Client: What surface does the binder cover on this DUF7668 domain-containing protein from Serratia?

Consultant: It lies across a target helix and the neighbouring strands, where hydrophobic patches sit among charged side chains. The binder is a 70-residue minibinder with two helices.

Client: The target sequence is: MREQRVEVLNVAYELIEDFLSHMSNGDYVFLKDKYGVSDAVAVEMRAFLEENVDEINAVILPPPRQIAFNERGGRVPLAAYGEQDENYCWRVECLLWIDGRESEITAYFDLFHENEVFRIEYLYLGS

The starting binder is: LTREQELAILAAGARFPAQIKKIAKEAREQDKEEGKVESEEQKSARRRKAIEEMEEAEKEFLEFLKSVDA

What are the comparisons based on?

Consultant: Both the structures and the binding changes come from a model's assessment of each variant, with nothing measured. Each design builds on the running best and is compared with it.

Client: What does p.Pro17Val do? The binder's Pro17, in helix 1, has no steady contact with the target.

Consultant: Predicted binding is much stronger, and this becomes the running best. Val17 only grazes the target's Val43, but binder Ile20 now packs against that residue too. Proline lacks a backbone amide hydrogen, so replacing it probably lets the helix form and settle better.

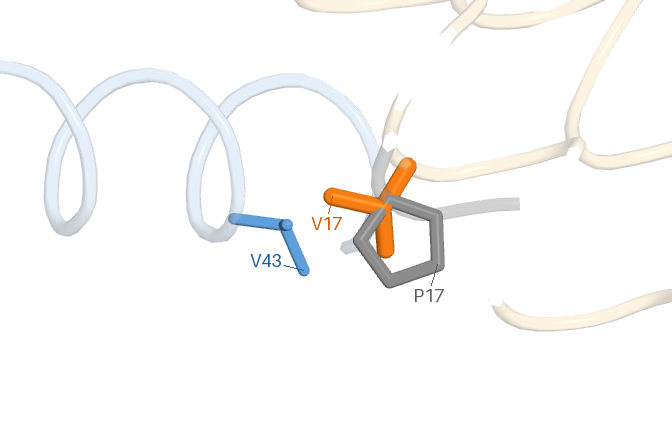
The p.Pro17Val substitution near target Val43, with the old side chain gray, the new one orange and target residues blue. Dashes in these pictures mark polar contacts in a single prediction; the text counts only contacts that most of the models share.

Client: And p.Ala27Gly, where helix 1 rests against the target's Tyr124?

Consultant: The modelled interaction gets weaker, so Ala27 stays. Gly27 makes no steady contact, and binder Arg47 loses a salt bridge to target Glu93. Glycine removes the methyl group and makes a helix more flexible, and either could contribute.

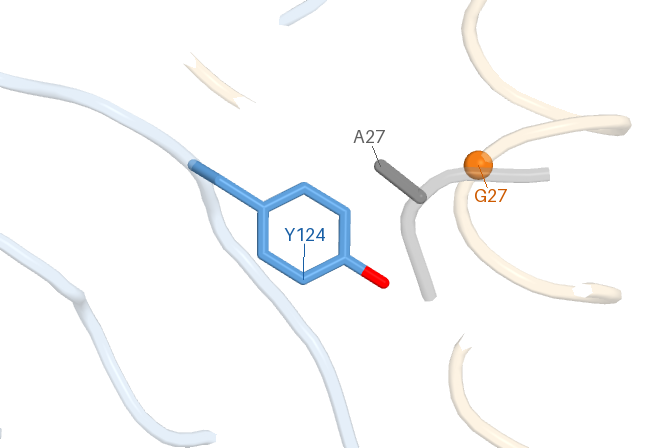
The p.Ala27Gly substitution beside target Tyr124.

Client: What about p.Asp31Tyr + p.Lys32Asn? In helix 1, Asp31 hydrogen-bonds to and packs against target Tyr124, while Lys32 brushes target Ser127.

Consultant: This is predicted to destabilize the complex severely and is dropped. The model cannot place the binder reliably, so there are no new contacts to interpret. Trading a small hydrogen-bond acceptor for a bulky ring may be responsible, though the substitutions cannot be separated.

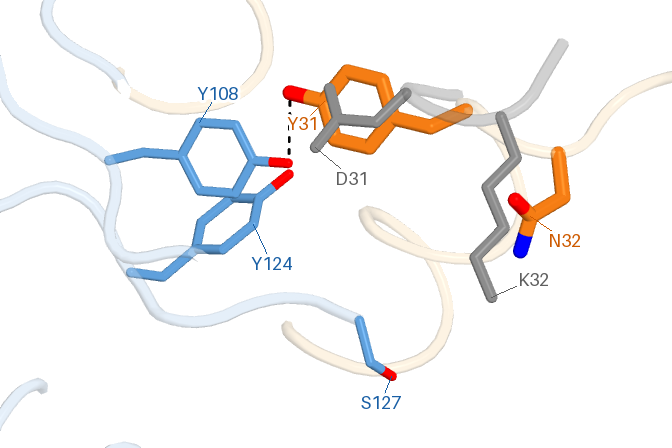
The p.Asp31Tyr + p.Lys32Asn substitutions with target Tyr108, Tyr124 and Ser127.

Client: In helix 2, Lys43 lies against the target's Arg91 despite their shared charge, and Arg46 just reaches target Tyr124. How does p.Lys43Glu + p.Arg46Ile fare?

Consultant: Predicted binding is far weaker, and the running best stands. No dependable arrangement emerges. Glutamate might seem a natural partner for Arg91, so the earlier contacts do not explain this result.

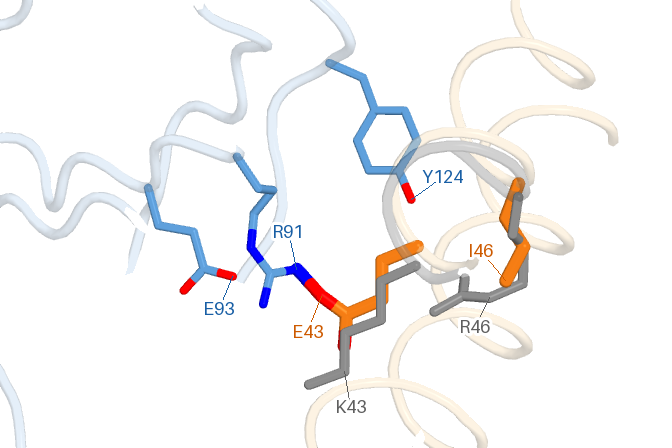
The p.Lys43Glu + p.Arg46Ile substitutions with target Arg91, Glu93 and Tyr124.

Client: What happens with p.Arg46Met + p.Glu58Ala? Arg46 has that light touch on Tyr124. Further along helix 2, Glu58 packs on target Ala40 and hydrogen-bonds to its backbone, close to the similarly charged Asp39.

Consultant: The pair is predicted to diminish binding greatly and is set aside. The binder's position becomes uncertain. Alanine cannot make Glu58's side-chain hydrogen bond, a plausible cost, but Arg46 changes too.

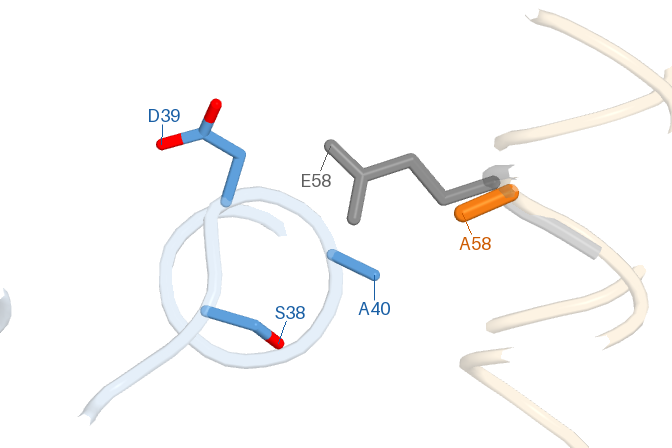
The p.Glu58Ala substitution, overlaid on the earlier pose, with target Ser38, Asp39 and Ala40.

Client: And p.Glu58Lys alone, reversing the charge that sits on Ala40 next to Asp39?

Consultant: The modelled interaction gets much weaker, so Glu58 remains. Again the binder finds no trustworthy placement. Neither lysine nor alanine has a side chain that accepts a backbone hydrogen bond, which suggests that this bond outweighs any repulsion from Asp39.

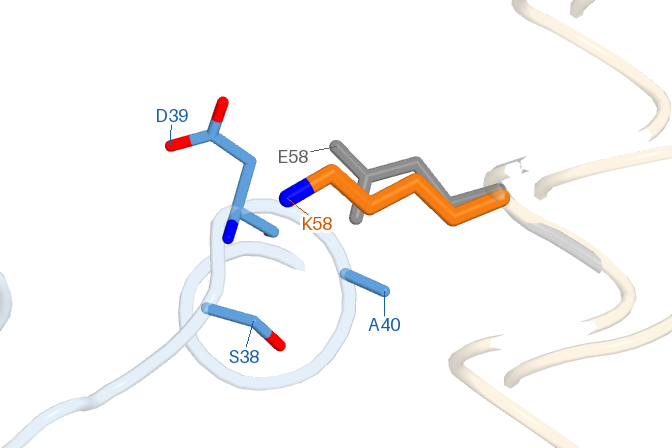
The p.Glu58Lys substitution, overlaid on the earlier pose, with target Ser38, Asp39 and Ala40.

Client: What about p.Ala27Leu + p.Arg28Leu in helix 1? Ala27 touches target Tyr124. Arg28 forms a salt bridge with target Glu44, packs on Phe48 and Tyr124, and hydrogen-bonds to the backbone of Leu125.

Consultant: This design is predicted to bind far more weakly and is discarded. How it would dock is unclear. Leucine cannot reproduce arginine's polar links to the target's helix and strand, and it may also be too large at position 27.

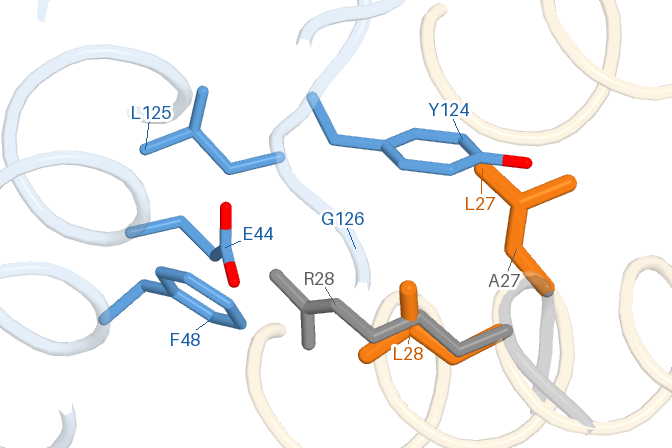
The p.Ala27Leu + p.Arg28Leu substitutions, overlaid on the earlier pose, with target Glu44, Phe48, Tyr124 and Leu125.

Client: Arg47, in helix 2, pairs with target Glu93, sits near the positive Arg91, and packs on Tyr108, Leu123 and Tyr124. What does p.Arg47Ile do?

Consultant: Predicted binding weakens sharply, so the running best is unchanged. Ile47 keeps Leu123 and Tyr124 but loses Tyr108 and the salt bridge. Binder Ala27 and Lys43 also lose packing, and binder Glu40 ends up near the like-charged Glu93. A short, branched side chain probably covers this surface poorly.

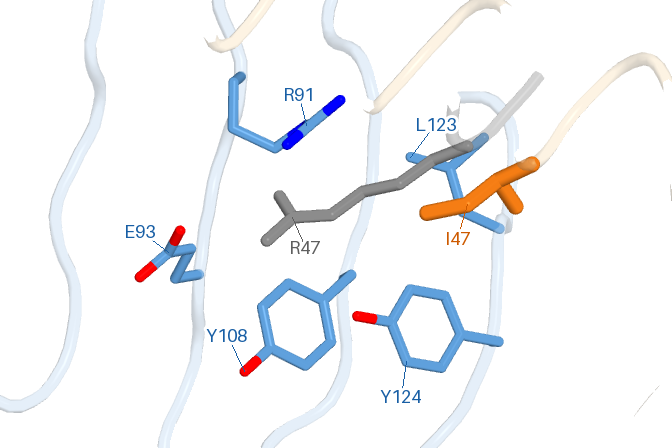
The p.Arg47Ile substitution with target Arg91, Glu93, Tyr108, Leu123 and Tyr124.

Client: And p.Glu40Leu + p.Arg47Trp? Arg47 has those same contacts, while Glu40, also in helix 2, packs on target Tyr81 and forms a salt bridge with Arg91.

Consultant: Together they are predicted to stabilize the complex, giving a new running best. Leu40 packs on Tyr81 and Arg91, Trp47 lies on Leu123 and Tyr124, and binder Met54 gains contact with target Val41. Tryptophan has the same partners as isoleucine, so its broad ring may cover them better. Alternatively, removing Glu40 may avoid repulsion from Glu93 once Arg47 is gone. Neither substitution can be credited alone.

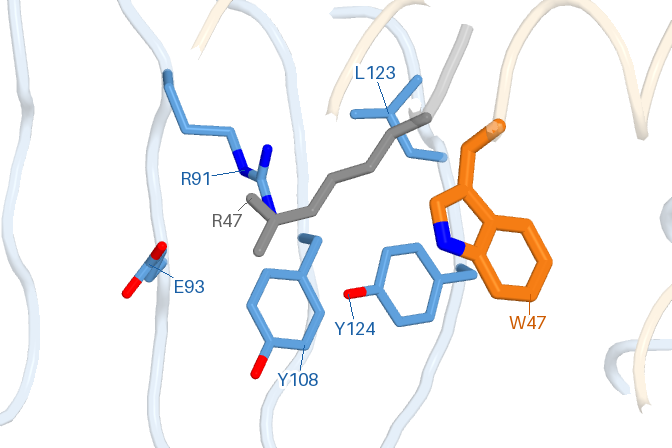
The p.Arg47Trp substitution with target Arg91, Glu93, Tyr108, Leu123 and Tyr124.

Client: How about p.Asp31Ala + p.Glu55Gln? Asp31 hydrogen-bonds to target Tyr124, and Glu55, in helix 2, packs on and hydrogen-bonds to target Ser38.

Consultant: A large loss of binding is predicted, and both original residues stay. Ala31 has no steady contact, while Gln55 still touches Ser38 without the hydrogen bond. Losing these polar anchors, far apart on the interface, is the likely cause, although their shares are unknown.

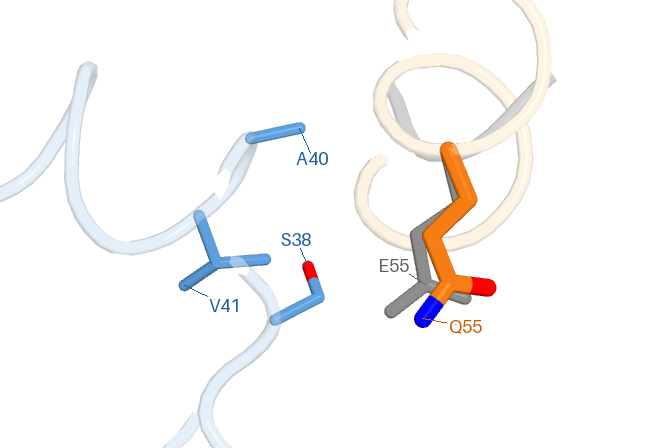
The p.Glu55Gln substitution with target Ser38, Ala40 and Val41.

Client: What comes of p.Glu34Leu + p.Leu40Lys? Glu34, in helix 1, has no steady target contact, and Leu40 rests on Tyr81 and Arg91.

Consultant: The modelled interaction gets stronger, and both substitutions enter the running best. Lys40 keeps that packing and adds a salt bridge to target Glu93, which Arg47 used to engage. Binder Arg48 picks up target Leu123, while Trp47 loses it and Met54 loses Val41. Lysine's long stem and charged tip plausibly suit this site. Leu34 makes no steady contact, but it could help indirectly.

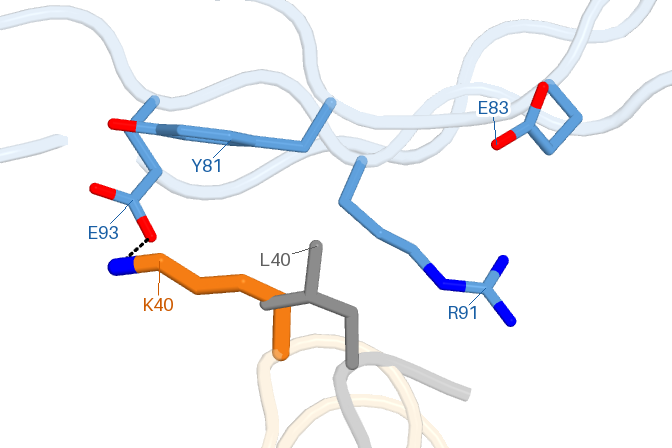
The p.Leu40Lys substitution with target Tyr81, Glu83, Arg91 and Glu93.

Client: And p.Lys43Arg + p.Ser44Val? Lys43 now only skims target Tyr108 and Tyr124. Its neighbour Ser44 packs on target Arg91 and hydrogen-bonds to Asp110.

Consultant: These are predicted to destabilize the complex greatly, and neither is kept. The model settles on no reliable binding mode. Valine has no hydroxyl to offer Asp110, making it the likelier culprit, though this pair alone cannot establish that.

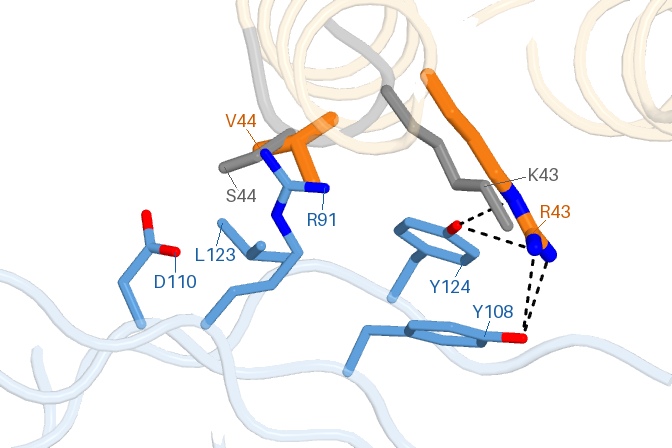
The p.Lys43Arg + p.Ser44Val substitutions with target Arg91, Tyr108, Asp110, Leu123 and Tyr124.

Client: What does p.Asp69Asn do at the end of helix 2, where Asp69 has no steady target contact?

Consultant: Predicted binding is essentially unchanged, so Asp69 is retained. Asn69 also stays clear of the target, which probably explains why the charge matters so little.

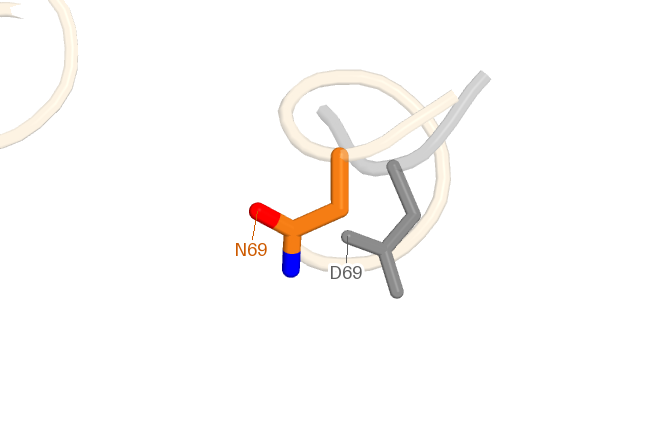
The p.Asp69Asn substitution, with no target residue close enough to be drawn.

Client: What about p.Ile20Val + p.Ser44Val? Ile20 packs on Ala40, Val43 and Glu44 of the target helix, and Ser44 has its contacts with Arg91 and Asp110.

Consultant: The design is predicted to bind much more weakly and is not carried forward. Val20 keeps the same partners, but Val44 loses the Asp110 bond and merely brushes Arg91 and Leu123. Binder Asp31 loses its bond to Tyr124, and Lys40 loses packing on Tyr81 and Arg91, despite some new polar contacts nearby. Both designs with Val44 fare badly, pointing to a need for serine's small, polar side chain, although that substitution is never isolated.

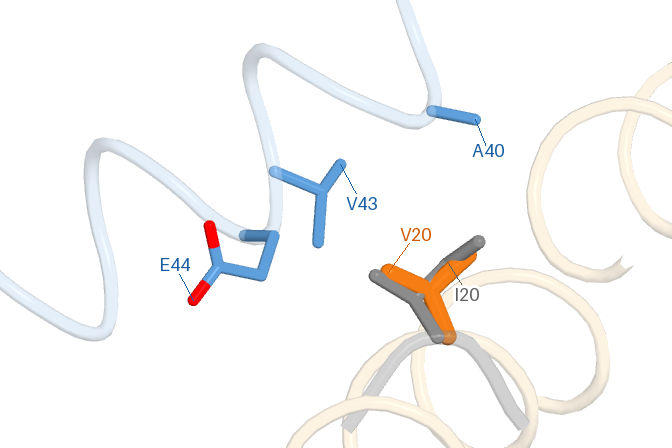
The p.Ile20Val substitution with target Ala40, Val43 and Glu44.

Client: How does p.Ala24Gly + p.Lys43Arg compare? Ala24, in helix 1, packs on target Glu44, and Lys43 lightly touches Tyr108 and Tyr124.

Consultant: The modelled interaction is about the same, and the running best holds. Gly24 grazes Glu44, Arg43 grazes Tyr124, and binder Lys21 gains packing on target Ala47. Both changes seem tolerated, unless their effects cancel, which adds to the suspicion of Val44 in the earlier pairing with Arg43.

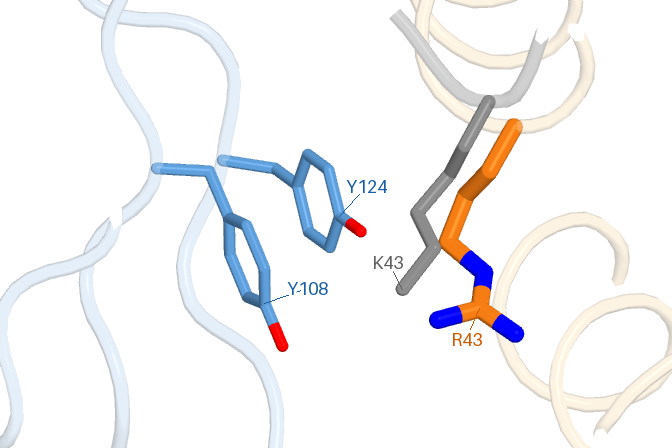
The p.Lys43Arg substitution with target Tyr108 and Tyr124.

Client: And p.Gln19Glu + p.Lys43Arg? Gln19, in helix 1, has no steady target contact, and Lys43 again skims those tyrosines.

Consultant: This pair is predicted to diminish binding, so it is left out. Glu19 makes no steady contact, and Arg43 only brushes Tyr124. The contacts do not explain the decline. Added negative charge near an acidic target might matter, but that is speculation.

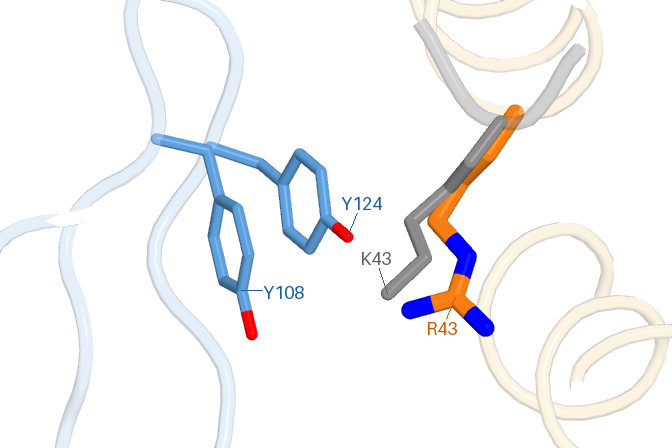
The p.Lys43Arg substitution beside target Tyr108 and Tyr124.

Client: Which design is best overall?

Consultant: The one carrying p.Pro17Val + p.Glu34Leu + p.Glu40Lys + p.Arg47Trp. Its predicted binding is much stronger than the starting binder's, and its interface is modelled with confidence.

Its sequence is: LTREQELAILAAGARFVAQIKKIAKEAREQDKELGKVESKEQKSARWRKAIEEMEEAEKEFLEFLKSVDA

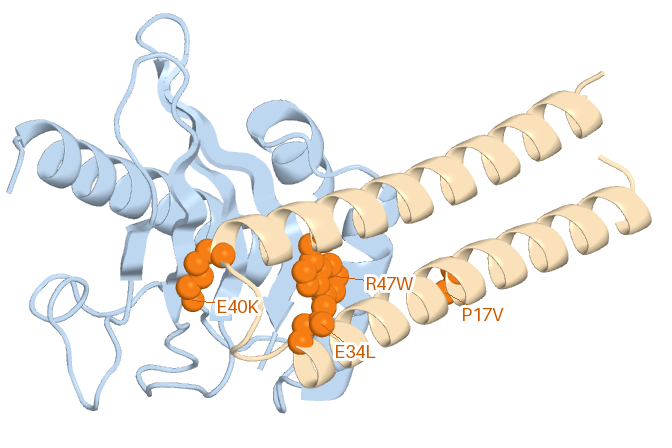
The whole final complex, with the target pale blue, the binder pale orange and side chains that differ from the start as orange spheres.

Client: So what does this target want from a binder?

Consultant: The predictions favor hydrophobic packing framed by well-placed polar anchors. Binder Phe16, Val17, Ile20, Ile51 and Met54 cover the target helix around Ala40, Val41, Val43 and Glu44. Over the strands, the favored combination has a broad aromatic at binder position 47 against Tyr124 and a long, positive side chain at position 40 reaching Glu93.

The predictions also favor keeping binder Arg28 for target Glu44 and the Leu125 backbone, Asp31 for Tyr124, Ser44 for Asp110, Glu55 for Ser38, and Glu58 for the Ala40 backbone. Of these, only Glu58 is changed on its own. Binder Arg48 pairs with target Asp110 and Glu121 but is never varied.

They disfavor proline at binder position 17, glycine at 27, isoleucine at 47, and replacements that remove the anchoring hydrogen bonds, even when a nearby target charge makes the swap look attractive.